# Greasy Ridge, Acidic Edge: Fitting a Nanobody to an Acylphosphatase

Some protein surfaces ask for two things at once. This one pairs a helix carrying bulky aromatic and aliphatic side chains with a neighbouring strand rich in glutamate. A binder has to cover the greasy part without stranding polar groups, and also live beside concentrated negative charge. The target is an acylphosphatase from Bacteroidota, one of a family of small enzymes that hydrolyse acyl phosphates. The binder is a nanobody, which reaches its target mainly through three loops, CDR1, CDR2 and CDR3.

The structures and rankings here are computed, not measured: plausible, but only predictions.

Target sequence: MLRHYNITVKGRVQGVAFRFNAQAEASKLDLTGYVKNLADGDVYIEAEGDEEKINKFINWCYVGPRLAQVQEVIAEESETKGFQTFELKR

Starting nanobody: QVQLQESGGGLVQAGGSLRLSCAASGISIRGQIVAWYRQTPGKQRERIAIIMYRDVKKYVDSVKGRFTISRDDAKNTMYLQMNSLIPEDTAVYYCNLIALYRGRLGHFWGRGTQVTVSS

This is the structural model for those sequences.
Amino acid sequence: MLRHYNITVKGRVQGVAFRFNAQAEASKLDLTGYVKNLADGDVYIEAEGDEEKINKFINWCYVGPRLAQVQEVIAEESETKGFQTFELKR
Amino acid sequence: QVQLQESGGGLVQAGGSLRLSCAASGISIRGQIVAWYRQTPGKQRERIAIIMYRDVKKYVDSVKGRFTISRDDAKNTMYLQMNSLIPEDTAVYYCNLIALYRGRLGHFWGRGTQVTVSS
Repeated sequence: MLRHYNITVKGRVQGVAFRFNAQAEASKLDLTGYVKNLADGDVYIEAEGDEEKINKFINWCYVGPRLAQVQEVIAEESETKGFQTFELKR
Repeated sequence: QVQLQESGGGLVQAGGSLRLSCAASGISIRGQIVAWYRQTPGKQRERIAIIMYRDVKKYVDSVKGRFTISRDDAKNTMYLQMNSLIPEDTAVYYCNLIALYRGRLGHFWGRGTQVTVSS
């Protein structure tokens, strides 16, 4: 069943290739949606797909790429939007 | 209702070993982040061992080489093997589960088990 989660990643997570690596991980997990940097320093993600695969993606977000210092991950389900790809947004 | 319950704590002499267990009910631990924390009176709870994505295990320096976190998903249970115990390991030990539950990412905690290491 298609599920949708809004995900916020807090910490030293911008300028560490977080978005590039998140796109790669989401694609490996057959997820659609997008990842973007927020003005407050957070990384924001909307992810759609199988809930088990979204859970694996969220678990990856707690680790992040090697240079990231992830302090907190917040995730909440919302209505599906029907994304076709997983986009890296600037 | 999600519940985590630790067992296996107690009094042990320095140099000894102890194995803690944490059984989960109301949720599966399969594929989830699991961890052990400890707390001494007057200090903040410290994460000492964690199993992360792709079974990556991490430990704080004070326990590395002496403690081993593990899990048995079929029994819905996580473990902490504690070897070469020293009095500084005396603390209440808590298991922790990070999991999606009812549409949110949550932290679930056990009630804690006392470990006392005597010299």

Residues are numbered straight along each chain, not by an antibody scheme. In the starting model, CDR1 and CDR2 lie mostly over the target's helix, around N59, Y62 and V63. CDR3 reaches both the helix and the strand that runs through V73, A75 and E76. The starting design is the first baseline, and each step is compared with the baseline of the moment.

## CDR2 position 53 and the helix

The first step is Y53->I, in CDR2. The binder's Y53 hydrogen-bonds to the target's E25 and lies against K56, N59 and W60. The mutation ranks lower, and the baseline stays. I53 still touches N59 and W60 but loses K56 and the hydrogen bond. Isoleucine is smaller and has no polar group in its side chain, so reduced contact is a likely reason.

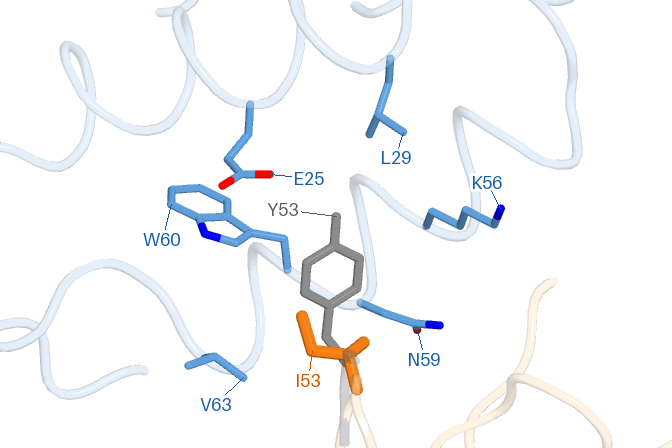
Y53->I beside the target's E25, K56, N59 and W60, with the old side chain in gray, the new one in orange and the target in blue. These views use one predicted model apiece and draw its polar contacts as dashes; the text follows the consensus of the predictions, so the two can differ.

Next comes G31->T/Y53->M/R104->S. G31, in CDR1, makes a backbone hydrogen bond to N59; Y53 is as before; R104, in CDR3, forms a salt bridge with the target's E76. The trio ranks far lower and is dropped. M53 keeps K56 and W60, while T31 and S104 make only slight contact with their surroundings. Serine has no charge to offer E76, which may contribute, but three changes at once leave the blame shared.

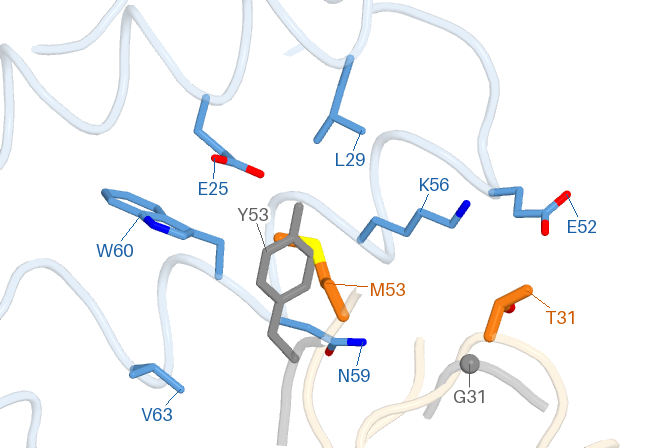
Y53->M and G31->T near the target's E52, K56, N59 and W60.

The third step, Q32->S/Y53->Q/R54->K, replaces three polar contacts. Q32 in CDR1 hydrogen-bonds to N55, Y53 holds its place on the helix, and R54 in CDR2 forms a salt bridge with E25. The result ranks far lower, so the baseline is unchanged. The model finds no dependable placement for the new side chains, and there are no contacts to interpret. Lysine keeps arginine's positive charge, so loss of charge at 54 is not an obvious explanation.

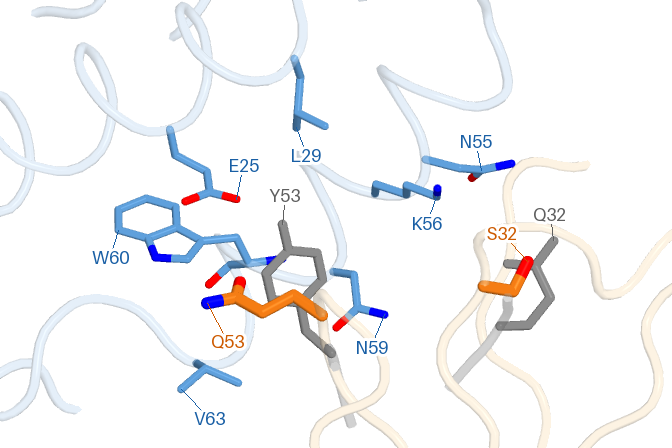
Y53->Q and Q32->S near the target's E25, N55, K56 and N59.

I33->F/Y53->F/I98->L stays with greasy side chains. I33 in CDR1 touches N59 and Y62, and I98 in CDR3 rests on Y62. This combination also ranks far lower and is set aside. F33 and L98 keep the old partners, and G31 even gains a backbone hydrogen bond to N55. F53, however, only grazes E25 and K56. Phenylalanine lacks tyrosine's hydroxyl, so the weaker contact at 53 is one plausible cause, though not an isolated one.

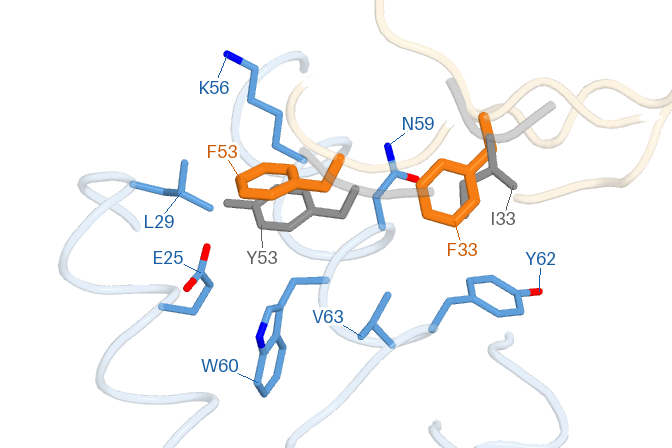
Y53->F and I33->F near the target's E25, K56, N59 and Y62.

## CDR3 and its neighbours along the strand

R104->H is tested alone. R104 lies along the target's E76 and pairs with its negative charge. The mutation ranks about level with the baseline, which stays in place. H104 makes only light contact with Y5, A75 and E76, while Y53 picks up contact with E25. Since the salt bridge disappears without a clear penalty, it seems to add little to this prediction.

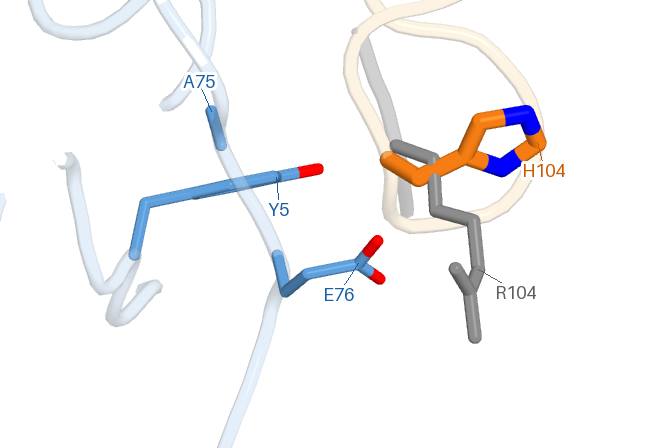
R104->H near the target's Y5, A75 and E76.

Another single mutation, L100->W, goes to the part of CDR3 that touches Y5, N55 and I58. It ranks far lower, and the leucine stays. The model no longer settles on a reliable arrangement. Tryptophan is much larger than leucine, so a likely reason is that this spot lacks room for it.

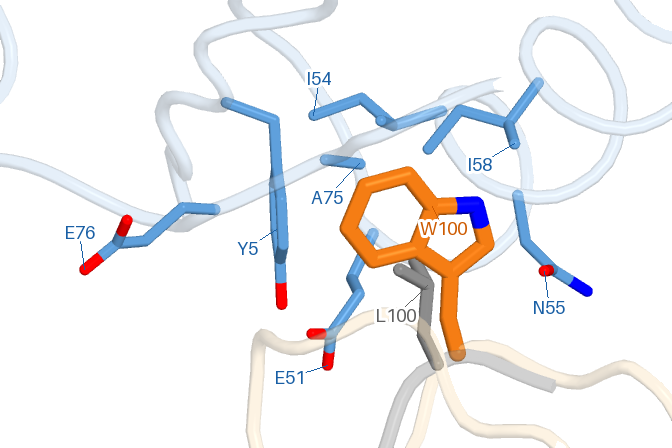
L100->W laid onto the earlier design's pose, near the target's Y5, N55 and I58.

I33->L/M52->F/I98->V reshapes the greasy contacts around Y62. I33 touches N59 and Y62, M52 in CDR2 touches Y62 and V63, and I98 touches Y62. The set ranks about the same as the baseline and is not adopted. L33 and V98 keep their partners; F52 keeps V63 but not Y62. Exchanging similar greasy side chains probably changes little overall.

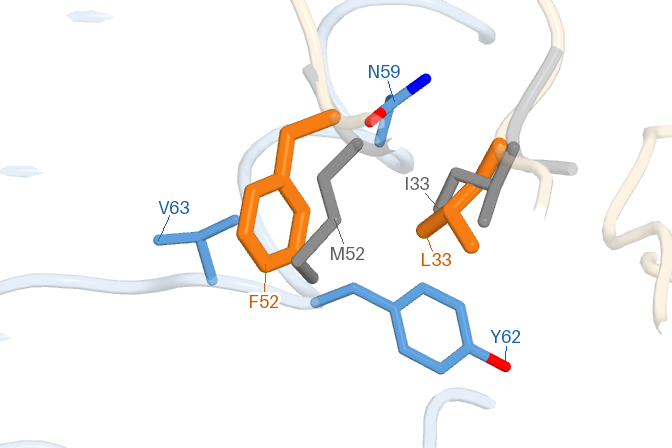
I33->L and M52->F near the target's N59, Y62 and V63.

G31->P/G103->Y/R104->Y changes both CDR1 and CDR3. G31 bonds to N59 through its backbone, G103 forms a backbone-to-backbone hydrogen bond with the target's E77, and R104 pairs with E76. The trio ranks far lower and is rejected. The predicted placement becomes unreliable, so the separate effects cannot be read. Two bulky aromatics replacing a glycine and an arginine may simply be hard to accommodate.

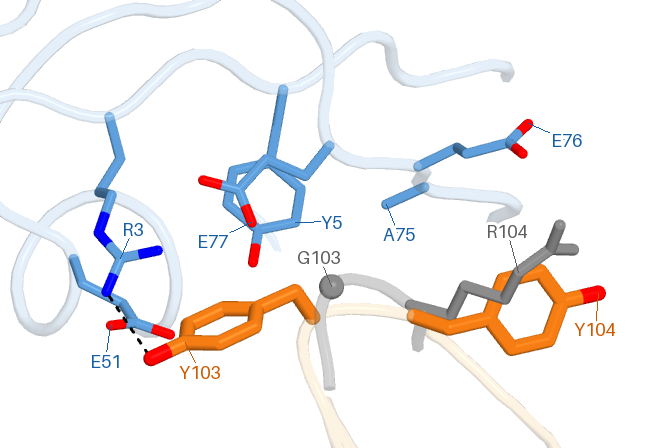
G103->Y and R104->Y near the target's Y5, A75, E76 and E77.

## CDR2 position 52 and the end of the helix

M52->P is a lone mutation where CDR2 meets Y62 and V63. It ranks higher, and P52 is carried forward in the new baseline. Oddly, the contacts thin out: P52 touches V63 alone, Y53 loses K56, and L105 in CDR3 loses Y62. The listed contacts therefore do not explain the gain.

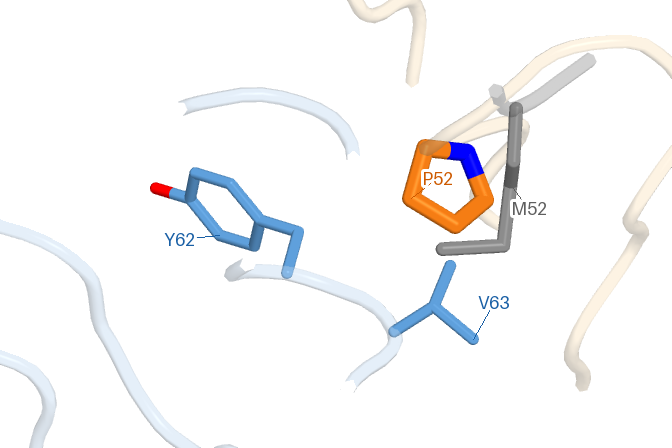
M52->P near the target's Y62 and V63.

The following step is I33->S/I50->L/L100->Y. I33 covers N59 and Y62, I50 in CDR2 just reaches Y62, and L100 sits against Y5, N55 and I58. The trio ranks far lower, leaving the baseline as it was. No trustworthy placement emerges. Serine is small and polar where isoleucine met greasy surface, and tyrosine is larger than leucine; either could hurt, but the step does not separate them.

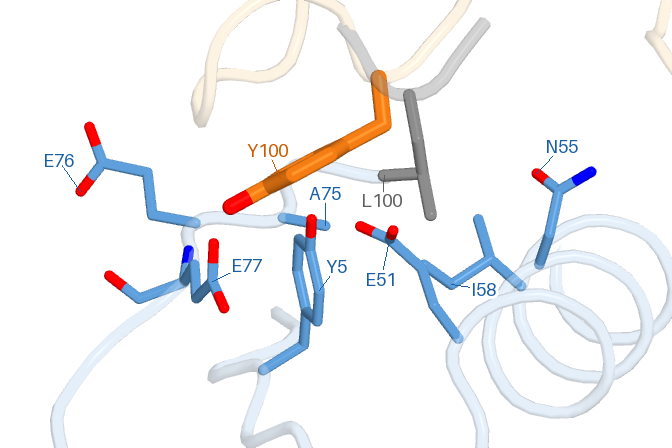
L100->Y laid onto the earlier design's pose, near the target's Y5, N55 and I58.

Q32->N/I33->V/Y53->L makes two modest changes in CDR1 and a larger one in CDR2. Q32 hydrogen-bonds to N55, I33 touches N59 and Y62, and Y53 now bonds to E25 and touches N59 and W60. Together they rank higher, and all three join the baseline. N32 keeps the bond to N55, V33 keeps N59, and L53 gives up E25 for N59 and V63. Elsewhere, the side chain of R47, in the framework, gains hydrogen bonds to the backbone of V70 and Q71, and I50 settles against Y62. These added contacts may help, but no single mutation can claim them.

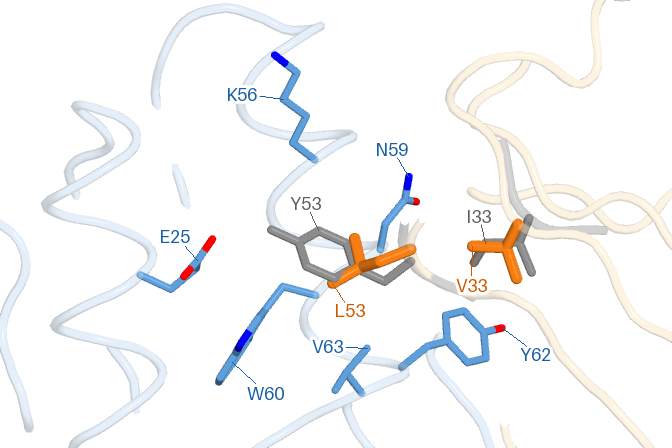
Y53->L and I33->V near the target's E25, N59, Y62 and V63.

N32->Q/P52->M/L53->Y puts back three residues from the starting design while V33 stays. N32 bonds to N55, P52 touches Y62 and V63, and L53 touches N59 and V63. The step ranks far lower, so N32, P52 and L53 remain. Q32 keeps its bond, M52 holds only V63, and Y53 recovers E25, K56, N59 and W60. Meanwhile G31 loses a backbone bond to N55, and R47 loses both of its bonds to the strand. Those losses fit the drop better than anything at 53, where contacts increase.

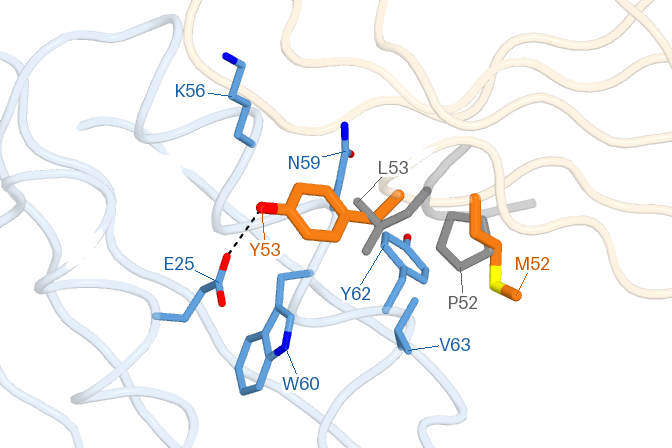
L53->Y and P52->M near the target's E25, N59, Y62 and V63.

## The edge of CDR2 and the tip of CDR3

K58->I/R102->G/G106->R combines a CDR2 mutation with two in CDR3. K58 touches V63 and hydrogen-bonds to its backbone; R102 and G106 have no steady contact with the target. The trio ranks higher, and all three are carried forward. I58 merely skims Y62, while G102 and R106 remain without steady contacts. The contacts leave this improvement unexplained.

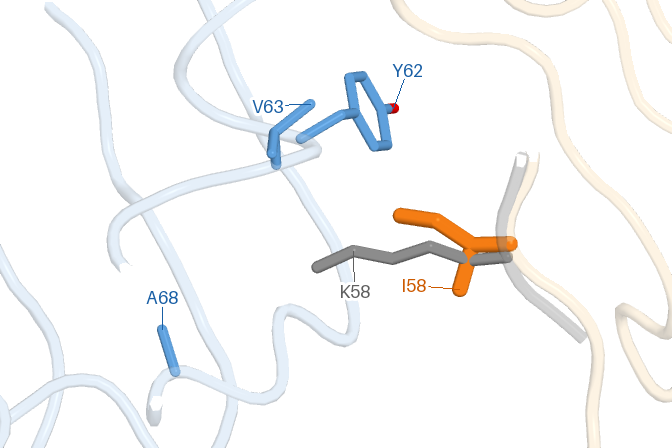
K58->I near the target's Y62 and V63.

L53->I/I58->T/G103->F follows. L53 now covers N59, W60 and V63, I58 skims Y62, and G103 bonds to E77 backbone to backbone. The set ranks far lower and is discarded, with no dependable placement for the new residues. Phenylalanine's bulk in place of glycine is a reasonable suspect, but not a proven one.

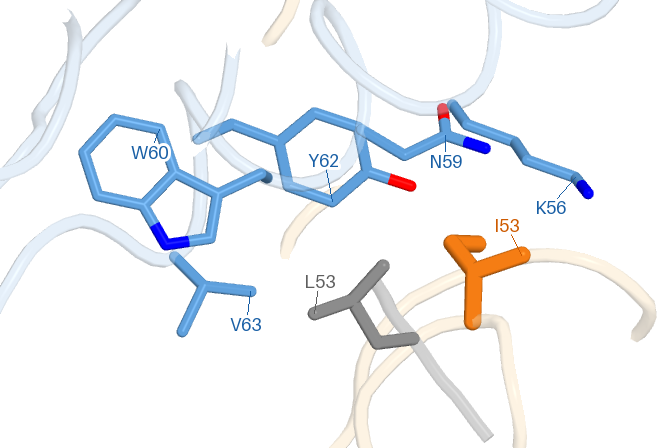
L53->I near the target's N59, W60, Y62 and V63.

L53->Y/G103->N/R104->F again combines 53 with the CDR3 tip. L53 covers N59, W60 and V63, G103 bonds to E77, and R104 pairs with E76. This version ranks lower, though not drastically, and the baseline holds. Y53 regains E25 but loses V63; N103 keeps its backbone bond and adds contact with E77; F104 touches E76 without a charge to pair. The cause stays unresolved among the three.

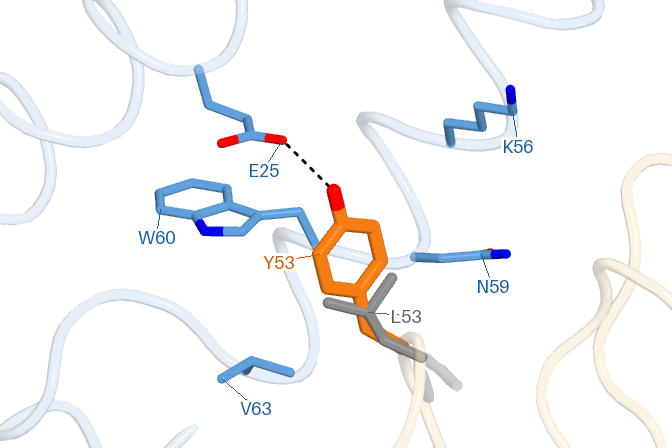
L53->Y near the target's E25, N59, W60 and V63.

L53->I/G103->D/R104->T visits the same three positions, with the same contacts at stake. It ranks about even with the baseline and is not taken up. I53 keeps N59 and V63 but loses W60, D103 preserves the backbone bond to E77, and T104 still touches E76. Small side chains at the tip appear tolerable here, even without the salt bridge.

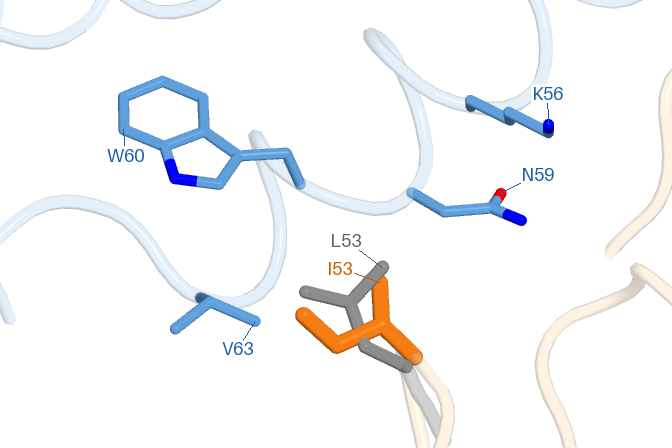
L53->I near the target's N59, W60 and V63.

## Where the loops meet Y62 and V73

N32->R/P52->L/L105->E touches all three loops. N32 now lightly contacts N55 and N59, P52 touches Y62 and V63, and L105 presses against I58, V73 and A75 while its backbone bonds to A75. The trio ranks far lower and is refused, with no reliable placement. Putting a charged glutamate among greasy neighbours is a likely problem, although the other two mutations may share in it.

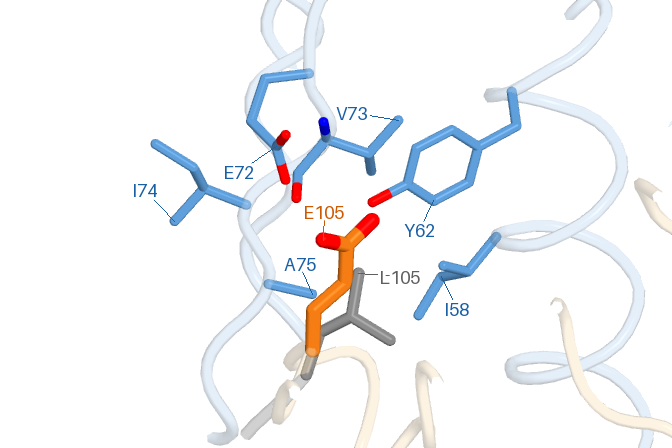
L105->E laid onto the earlier design's pose, near the target's I58, V73 and A75.

P52->Y is made alone, against the same Y62 and V63. It ranks far lower, and P52 stays. The predicted arrangement is no longer dependable. Tyrosine is far bulkier than proline, so crowding is the simplest inference.

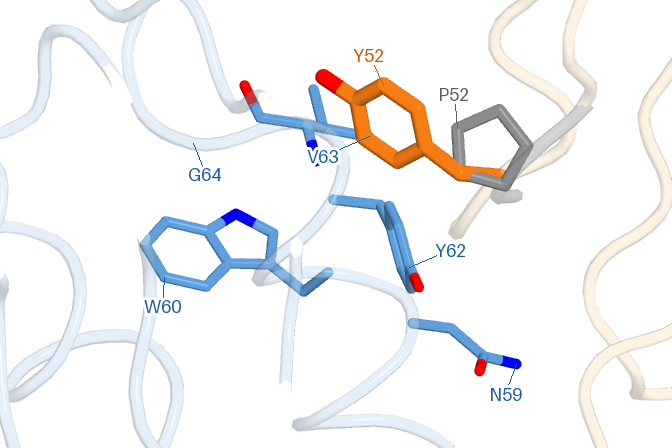
P52->Y laid onto the earlier design's pose, near the target's Y62 and V63.

## The best design and what the site favors

The best design is the baseline that enters that last step. It carries Q32->N, I33->V, M52->P, Y53->L, K58->I, R102->G and G106->R, and is predicted to rank far higher than the start.

Final nanobody: QVQLQESGGGLVQAGGSLRLSCAASGISIRGNVVAWYRQTPGKQRERIAIIPLRDVKIYVDSVKGRFTISRDDAKNTMYLQMNSLIPEDTAVYYCNLIALYGGRLRHFWGRGTQVTVSS

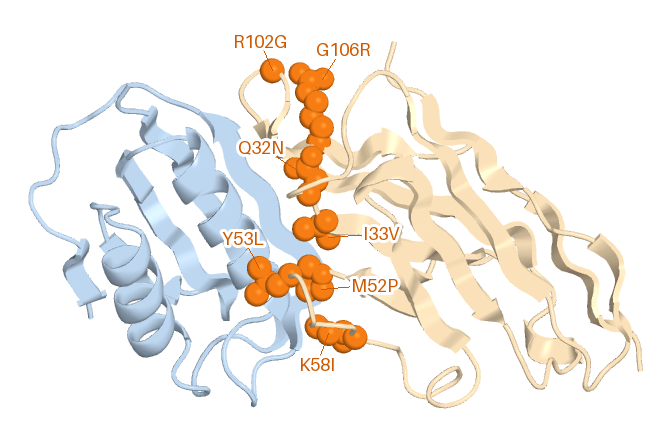
The whole final complex, with the target in pale blue, the binder in pale orange and the side chains that differ from the start as orange spheres.

The predictions favor a snug, greasy centre. L100 fits against Y5, N55 and I58, and both larger aromatics tried there rank far lower, though only tryptophan was tested alone. L105 belongs with I58, V73 and A75; the one charged replacement fares badly, in company. I98 and V33 suit compact aliphatic contact with Y62 and N59 respectively.

In CDR2, proline at 52 has the clearest support, gaining alone and losing badly to tyrosine alone. At 53, leucine works in the final setting and isoleucine looks tolerable in one combination, while tyrosine suited the starting design better than isoleucine did. The best choice there depends on its neighbours. I58 arrives in a successful group, so its own value is uncertain.

Polar contacts matter selectively. N32 near N55 and R47 against the strand's backbone accompany the better designs. At the acidic edge, R104 can pair with E76, but histidine alone does about as well, so that charge looks useful rather than essential. G103 is best kept small: aspartate is tolerated in one combination, while both sets with a large aromatic there rank far lower. For a new binder, the predictions favor filling the greasy centre closely, avoiding bulk at 52 and 100, and treating the glutamate edge as a secondary opportunity.